The target is a bacterial histidine phosphatase family protein.

Target sequence: MKLIFIRHGKTAGNLERRYIGRTDEPLCDEGIAEILEKEYPDADIVVASPMKRCVQTAELIYPHKEIKLMPSLRETDFGDFEGLNYEQLCNDISYRSWIEGGGNAAPPNGESREQFCTRCCGGFIQAAAENRGKTVAFVVHGGTIMAIAERFAFPKKGFYDYQVKNGGGYTAELDHGKITITSEF

Starting minibinder sequence: SVKQMILDPKDDSDPEIKAILIKAYPILKKFEKVEAKLNGGDEAARKEYDELMSILIGYAHQLMVLYMN

Predicted structure:
């Protein structure tokens, strides 16, 4: 089956370099403009994270499609780091430790990489099984795409190797439980 | 580890991420050579190992917020 992964457009938090996971920000004007300037692949089914930034991105790209919401595809809960930027965090011991560990541990009052990846992959499996034989667009977050691709994409790369721009993404094919990325946009 | 965050810069990368990686990636390559010396028993490499790791952590701080969200 064919897959399309789309990272939501920019929010104010993206422009300000703030951690925005469970924080529910809309797209900023720049983010909206960038989405409207791009052409996206057509899809039969649109699945989105329920966060405003993902729903708005999906509505801009697929204005005539029903948007199926999947809460398990939300971005990492950054806990105590939510809404904070580098200047506010650079001397925080918990933040420094989190960075030095490559982002794998849980932020204080947040979720670990393992918890995050497990729920994202569970949501992806469910959506793929429900929509076999159809082209499915996933309108989600940077972390969500990296989590799914790290688990299912072949050949294997590291988690951060699958990073994409805001409003960017991948086209891919799912076959026998493996994702083959066919293009990046 | 922070090494996973220091990617080879791509032509079509986000310009802000690319600008950081252009500076950080050569330092990662140097760090890997110094790490190999230290692992091979050359303890004189320890000081440079620590200095390069500190620099890489600094770049990782800037990159994480851009990769996630």
């Amino acid at each position: 089956m064919k897959l399309i992964f789309i990272r939501h457009g920019k929010t104010a938090g993206n422009l300000e370099r703030r951690y925005i996971g469970r924080t529910d920000e809309p797209l900023c004007d720049e983010g909206i403009a960038e989405i409207l300037e791009k052409e996206y692949p057509d899809a039969d089914i649109v699945v989105a994270s329920p966060m405003k930034r993902c729903v708005q991105t999906a509505e801009l790209i697929y204005p005539h499609k029903e948007i199926k919401l999947m809460p398990s595809l939300r971005e990492t809960d950054f806990g105590d780091f939510e809404g904070l930027n580098y200047e506010q965090l650079c001397n925080d011991i918990s933040y420094r430790s989190w960075i030095e560990g490559g982002g794998n541990a849980a932020p204080p009052n947040g979720e670990s990489r393992e918890q995050f990846c497990t729920r994202c992959c569970g949501g992806f499996i469910q959506a793929a099984a429900e929509n076999r034989g159809k082209t499915v667009a996933f309108v989600v977050h940077g972390g969500t795409i990296m989590a799914i691709a790290e688990r299912f994409a072949f050949p294997k790369k590291g988690f951060y190797d699958y990073q994409v721009k805001n409003g960017g993404g991948y086209t891919a094919e799912l076959d026998h439980g493996k994702i083959t990325i066919t293009s990046e946009f | 580890s922070v090494k996973q965050m220091i990617l080879d810069p791509k032509d079509d990368s986000d310009p802000e991420i690319k600008a950081i990686l252009i500076k950080a990636y050569p330092i990662l390559k140097k760090f890997e050579k110094v790490e190999a010396k230290l692992n091979g028993g050359d303890e004189a490499a320890r000081k440079e190992y620590d200095e390069l790791m500190s620099i890489l952590i600094g770049y990782a701080h800037q990159l994480m917020v851009l990769y996630m969200n």

All structures and binding outcomes here are computed predictions, and none has been checked by experiment.

## Variant 1: H61M

The binder's H61, on helix 2, rests against target Y86 and Y95. Bottom line on H61M: improved predicted binding.

Methionine keeps both contacts, reaches target C90, R96 and I99, and hydrogen bonds through its backbone to Y95. A flexible, nonpolar side chain probably fits this largely hydrophobic patch better than the polar histidine ring. This variant becomes the working design.

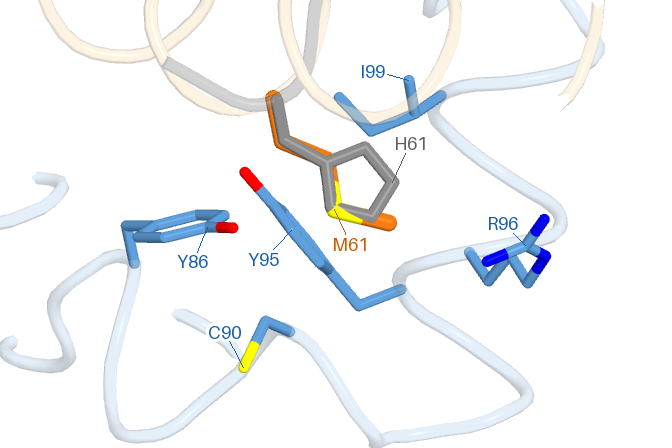
H61M beside target Y86, C90, Y95, R96 and I99, with the old side chain in gray, the new one in orange and target residues in blue. Here and below, any dashes link polar atoms that lie close in one sampled model; the text goes by what most predictions agree on, which may be fewer bonds.

## Variant 2: P15E

P15 sits in the binder's helix 1 and makes no lasting contact with the target. Replacing it with glutamate leaves predicted affinity about as is.

E15 finds no steady partner either, which likely explains why the added charge matters so little. The working design keeps P15.

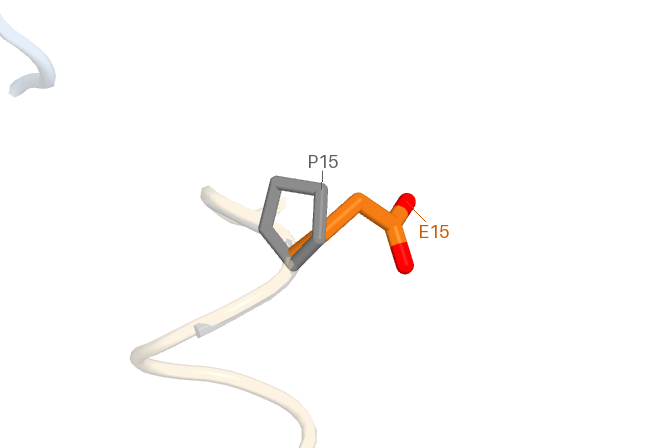
P15E, with no target residue near enough to be drawn.

## Variant 3: M64R

M64, on helix 2 of the binder, nestles among target Y19, W98, I99 and Y160. Of the two, the working design and the M64R variant, the better predicted binder is the working design, by far.

The variant cannot be placed reliably on the target. The likely problem is burying a charge among aromatic and aliphatic side chains, which would poorly replace the water that arginine gives up. M64 stays.

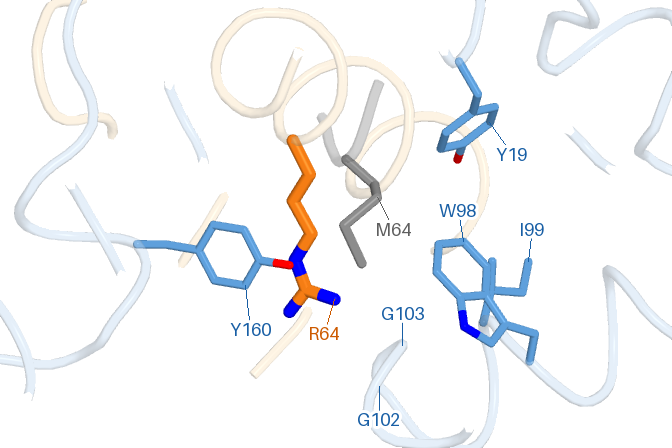
M64R with target Y19, W98, I99, G102, G103 and Y160.

## Variant 4: E16D

The binder's E16, on helix 1, forms a salt bridge with target R17. As a result of E16D, predicted affinity is neither gained nor lost.

Aspartate keeps the salt bridge and also lies against R17. Either acid appears able to reach this flexible arginine, despite the difference in length. The working design retains E16.

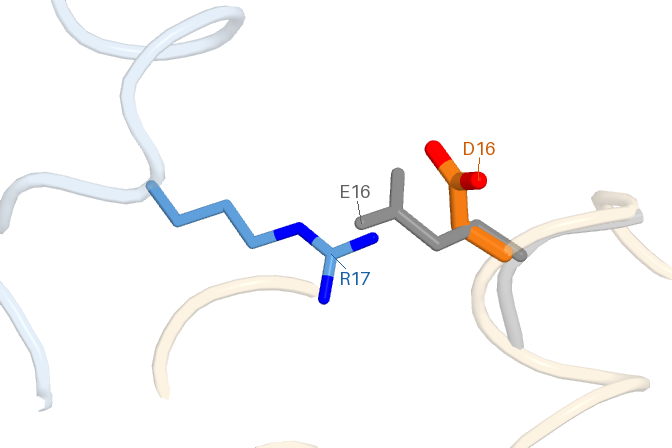
E16D next to target R17.

## Variant 5: Y67L

Y67, at the end of the binder's helix 2, leans on target Y160 and Q163. Bottom line on Y67L: poorer predicted binding.

Leucine touches the same residues. Elsewhere, binder Q4 picks up target Y160, while binder V2 loses contact with target E100. Leucine may fit this surface less well than a flat ring does, though the contacts alone do not settle the cause. Y67 stays.

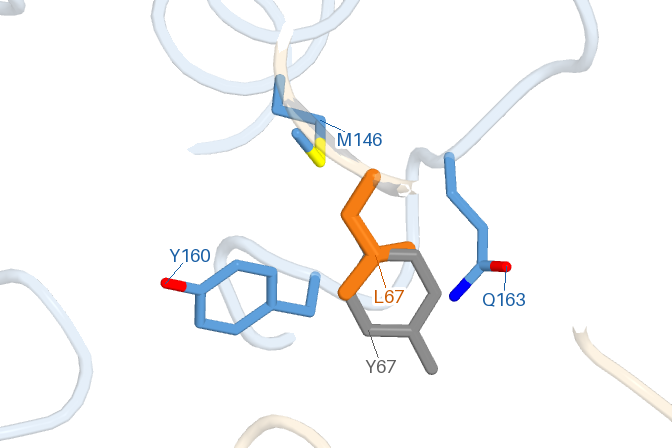
Y67L with target M146, Y160 and Q163.

## Variant 6: L7I

L7, in the binder's N-terminal loop, lies against target Y160 and D161. Note that L7I leaves modelled affinity essentially where it was.

Isoleucine holds both contacts, although binder M68 loses touch with target F159. The site seems to accept either branching pattern in a hydrophobic side chain of this size. The replacement is not carried forward.

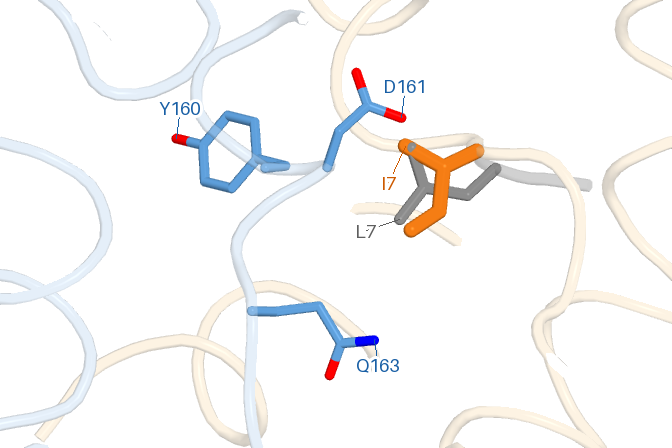
L7I with target Y160, D161 and Q163.

## Variant 7: D12G

The binder's loop residue D12 sits near target E184, which is also negatively charged. Between the working design and the D12G variant, the working design is predicted to bind far better.

No dependable bound arrangement emerges for the variant. Removing a repulsion would ordinarily help, so that contact does not explain the result. Glycine may loosen a loop that aspartate helps to shape. D12 is kept.

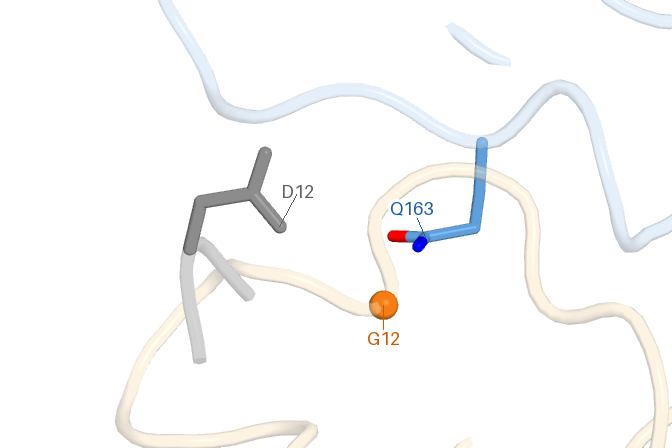
D12G laid onto the working design's pose, with target Q163.

## Variant 8: M68K

M68, in the binder's C-terminal tail, fits against target F78, G143 and F159. As a result of M68K, a great deal of predicted affinity is lost.

The modelling finds no convincing way to seat this variant. Lysine resembles methionine in length and flexibility, so its charged tip is the likely problem in such a nonpolar pocket. The working design keeps M68.

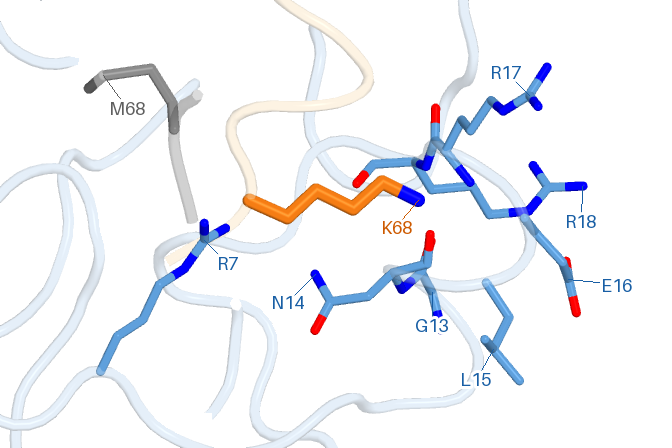
M68K laid onto the working design's pose, with target residues including R7, N14, R17 and R18.

## Variant 9: Y67T

Here the binder's Y67, which contacts target Y160 and Q163, becomes a small, polar threonine. Bottom line on Y67T: predicted binding is about the same.

T67 touches only Q163. Binder V2 trades its packing against target E100 for a backbone-to-backbone hydrogen bond, binder L7 loses target Y160, and binder M61 loses its hydrogen bond to target Y95. A ring therefore seems dispensable at 67, but these shifts do not explain why threonine fares better than leucine. Y67 remains.

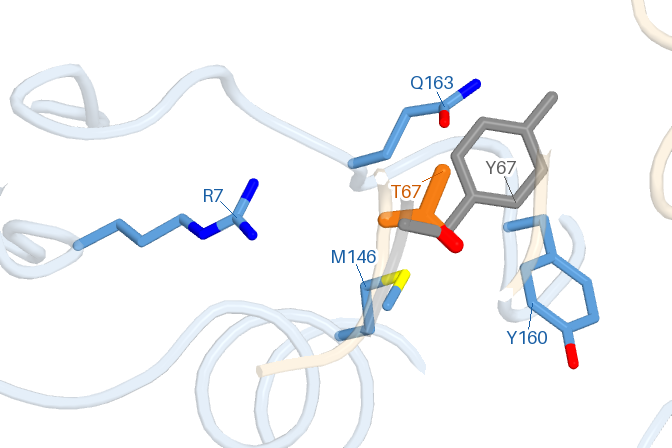
Y67T with target R7, M146, Y160 and Q163.

## Variant 10: S1D

S1, at the binder's N-terminus, only grazes target E100, G101, G102 and N104. Of the working design and the S1D variant, the working design is expected to bind much more strongly.

Aspartate still brushes E100, G101 and G102. Binder K10 gains a hydrogen bond to the backbone of target D161, and binder V65 loses its backbone hydrogen bond to target Y19. Repulsion from E100 is plausible, though such light contact hardly accounts for so large a drop. S1 stays.

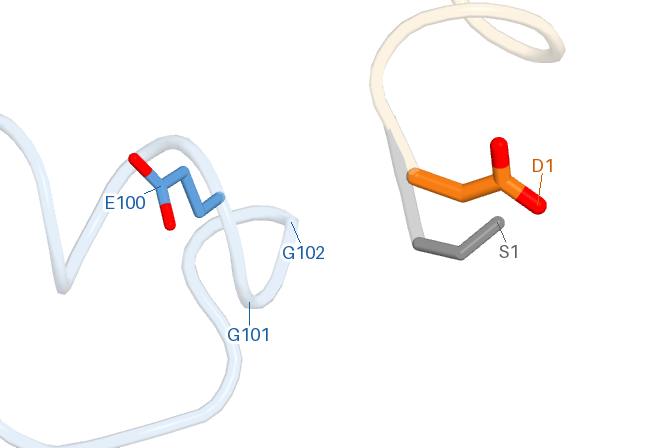
S1D with target E100, G101 and G102.

## Variant 11: N69T

The binder's C-terminal N69 hydrogen bonds through its backbone to target R7, H8, E75 and G142. Its side chain bonds to the backbone of target R18 and I20 and rests against I20. As a result of N69T, predicted affinity falls sharply.

The variant has no trustworthy bound structure. Threonine branches right beside the backbone, and that bulk may keep the chain end from settling into this polar pocket. N69 is retained.

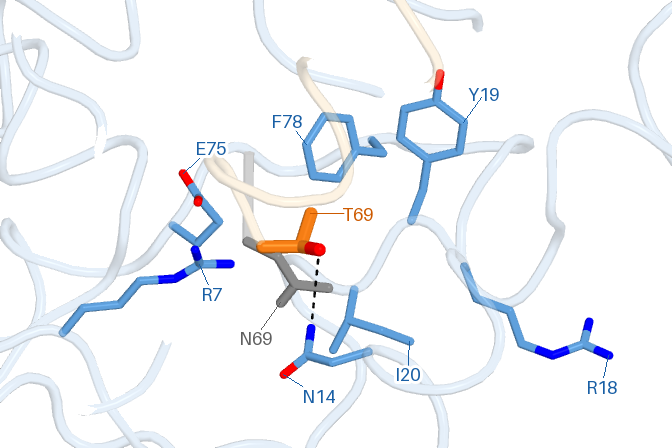
N69T laid onto the working design's pose, with target residues including R7, R18, I20 and E75.

## Variant 12: V65P

V65, late in the binder's helix 2, touches target R17, R18 and Y19 and makes a backbone hydrogen bond to Y19. Bottom line on V65P: improved predicted binding.

Proline sits against R17 and Y19, without the R18 contact or the hydrogen bond. Binder V2 gains a backbone-to-backbone hydrogen bond with target E100, and binder E16 now presses against target R17. Proline usually disrupts helices, but this near the end its rigidity may help aim the tail into its pocket. This variant, carrying H61M and V65P, becomes the working design.

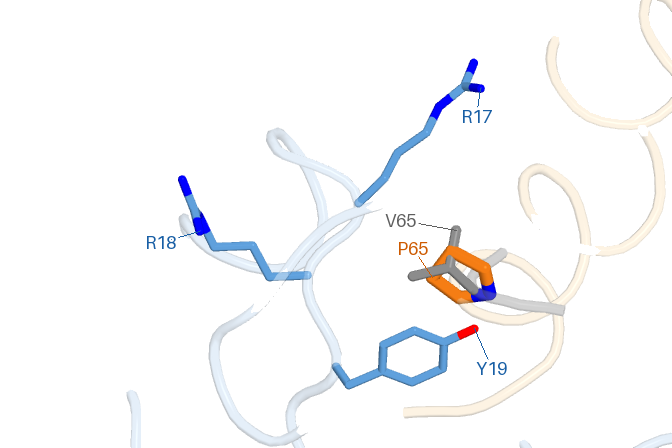
V65P with target R17, R18 and Y19.

## Variant 13: N69G

The binder's N69 now touches target Y19 as well as I20, and retains its backbone and side-chain hydrogen bonds. Note that N69G leaves predicted affinity about as is.

Glycine gives up the side-chain contacts but preserves the backbone bonds to target R7, H8, E75 and G142. Binder M68 also gains target M146. Taken with N69T, this suggests that seating the backbone matters most, which asparagine and glycine allow and threonine may obstruct. The working design keeps N69.

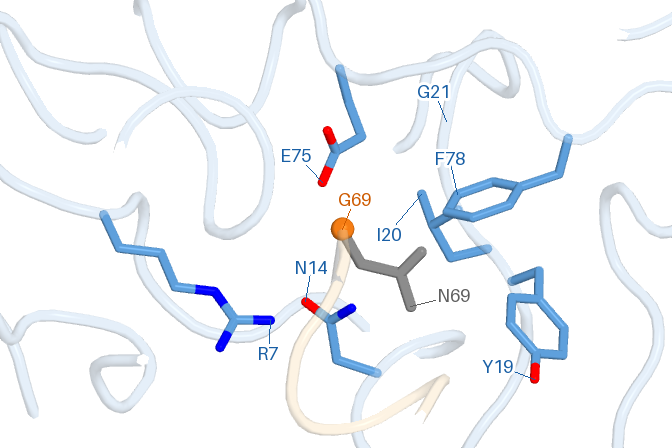
N69G with target residues including R7, Y19, I20 and E75.

## Variant 14: Y67M

This replacement puts a flexible methionine where the binder's Y67 meets target Y160 and Q163. Of the two, the working design and the Y67M variant, the better predicted binder is the working design.

Methionine keeps both contacts, but those of the binder's N-terminal loop shift. Binder L7 loses target Y160 and D161, and binder V2 loses its hydrogen bond with target E100. Meanwhile, binder P9 meets Y160 and binder K10 bonds to D161 and Q163. As with leucine, the cost may lie in these indirect changes, although threonine also altered the loop's contacts without penalty. Y67 stays.

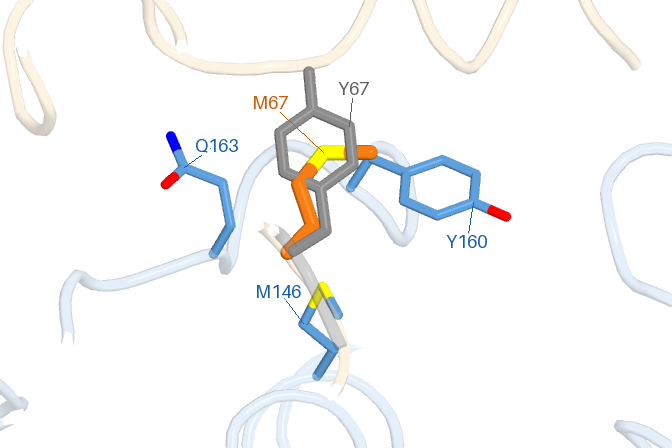
Y67M with target M146, Y160 and Q163.

## Variant 15: L7I

The binder's L7, still against target Y160 and D161, becomes isoleucine, this time with P65 present. As a result of L7I, modelled affinity is neither gained nor lost.

Both contacts persist, and binder K10 adds a hydrogen bond to the backbone of target Q163 and a salt bridge with target E184. Such polar contacts may only repay the cost of shedding water and fixing a flexible lysine in place. L7 is kept.

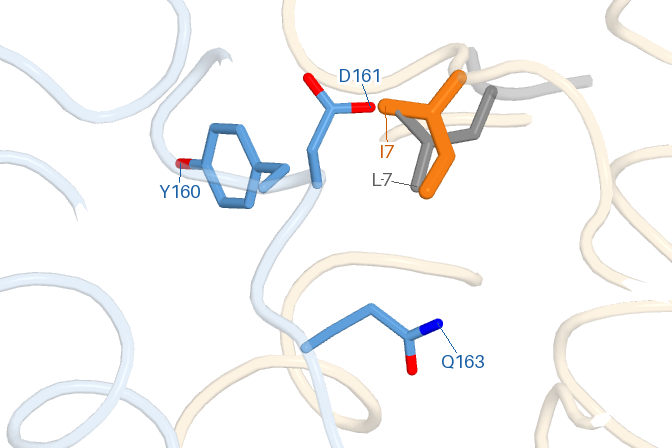
L7I beside target Y160, D161 and Q163.

## Variant 16: D14Q

D14, in the loop just before the binder's helix 1, lies against target K165. Bottom line on D14Q: predicted binding is essentially unaffected.

Glutamine keeps that contact and hydrogen bonds to target Q163, while binder E16 loses its packing against target R17. The new bond may be offset by that loss, or by removing a negative charge near lysine. The working design retains D14.

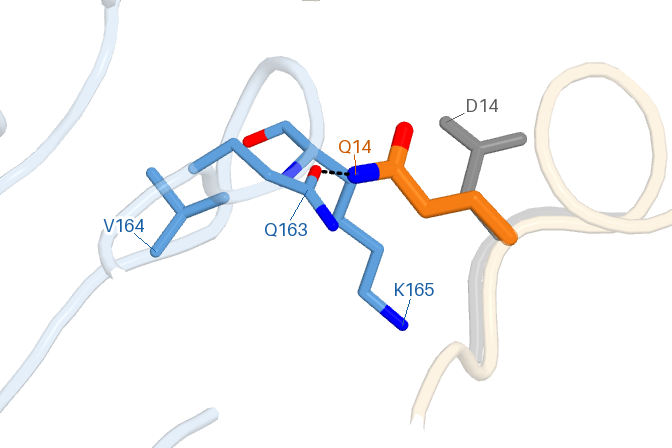
D14Q with target Q163, V164 and K165.

## The best design and what this target wants

The best design in the series carries H61M and V65P, and is predicted to bind far better than the start.

Final sequence: SVKQMILDPKDDSDPEIKAILIKAYPILKKFEKVEAKLNGGDEAARKEYDELMSILIGYAMQLMPLYMN

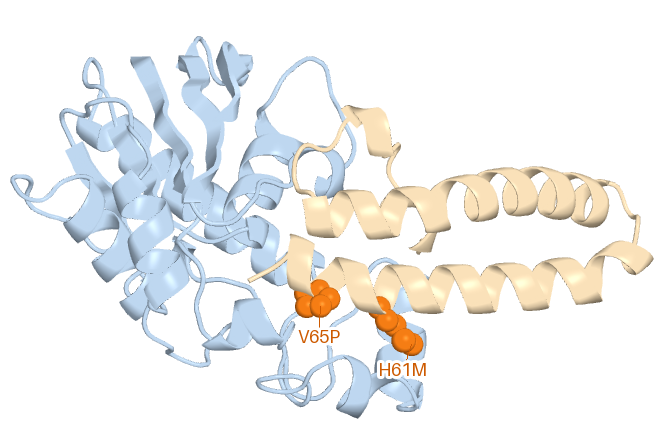
The whole final complex, with the target in pale blue, the binder in pale orange and side chains that differ from the start as orange spheres.

The predictions favor nonpolar side chains at binder positions 61, 64 and 68, and methionine serves at each. M61 covers target C90, Y95, R96 and I99, M64 sits among target Y19, W98, I99 and Y160, and M68 meets target F78, G143 and F159. Proline is favored over valine at binder position 65, against target R17 and Y19. At binder position 69, asparagine or glycine lets the backbone bond to target R7, H8, E75 and G142.

Elsewhere on the binder, the predictions allow tyrosine or threonine at 67, leucine or isoleucine at 7, aspartate or glutamine at 14, proline or glutamate at 15, and either acid at 16, opposite target R17.

They weigh heavily against a positive charge at binder position 64 or 68, threonine at 69, glycine at 12 and aspartate at 1, and more moderately against leucine or methionine at 67.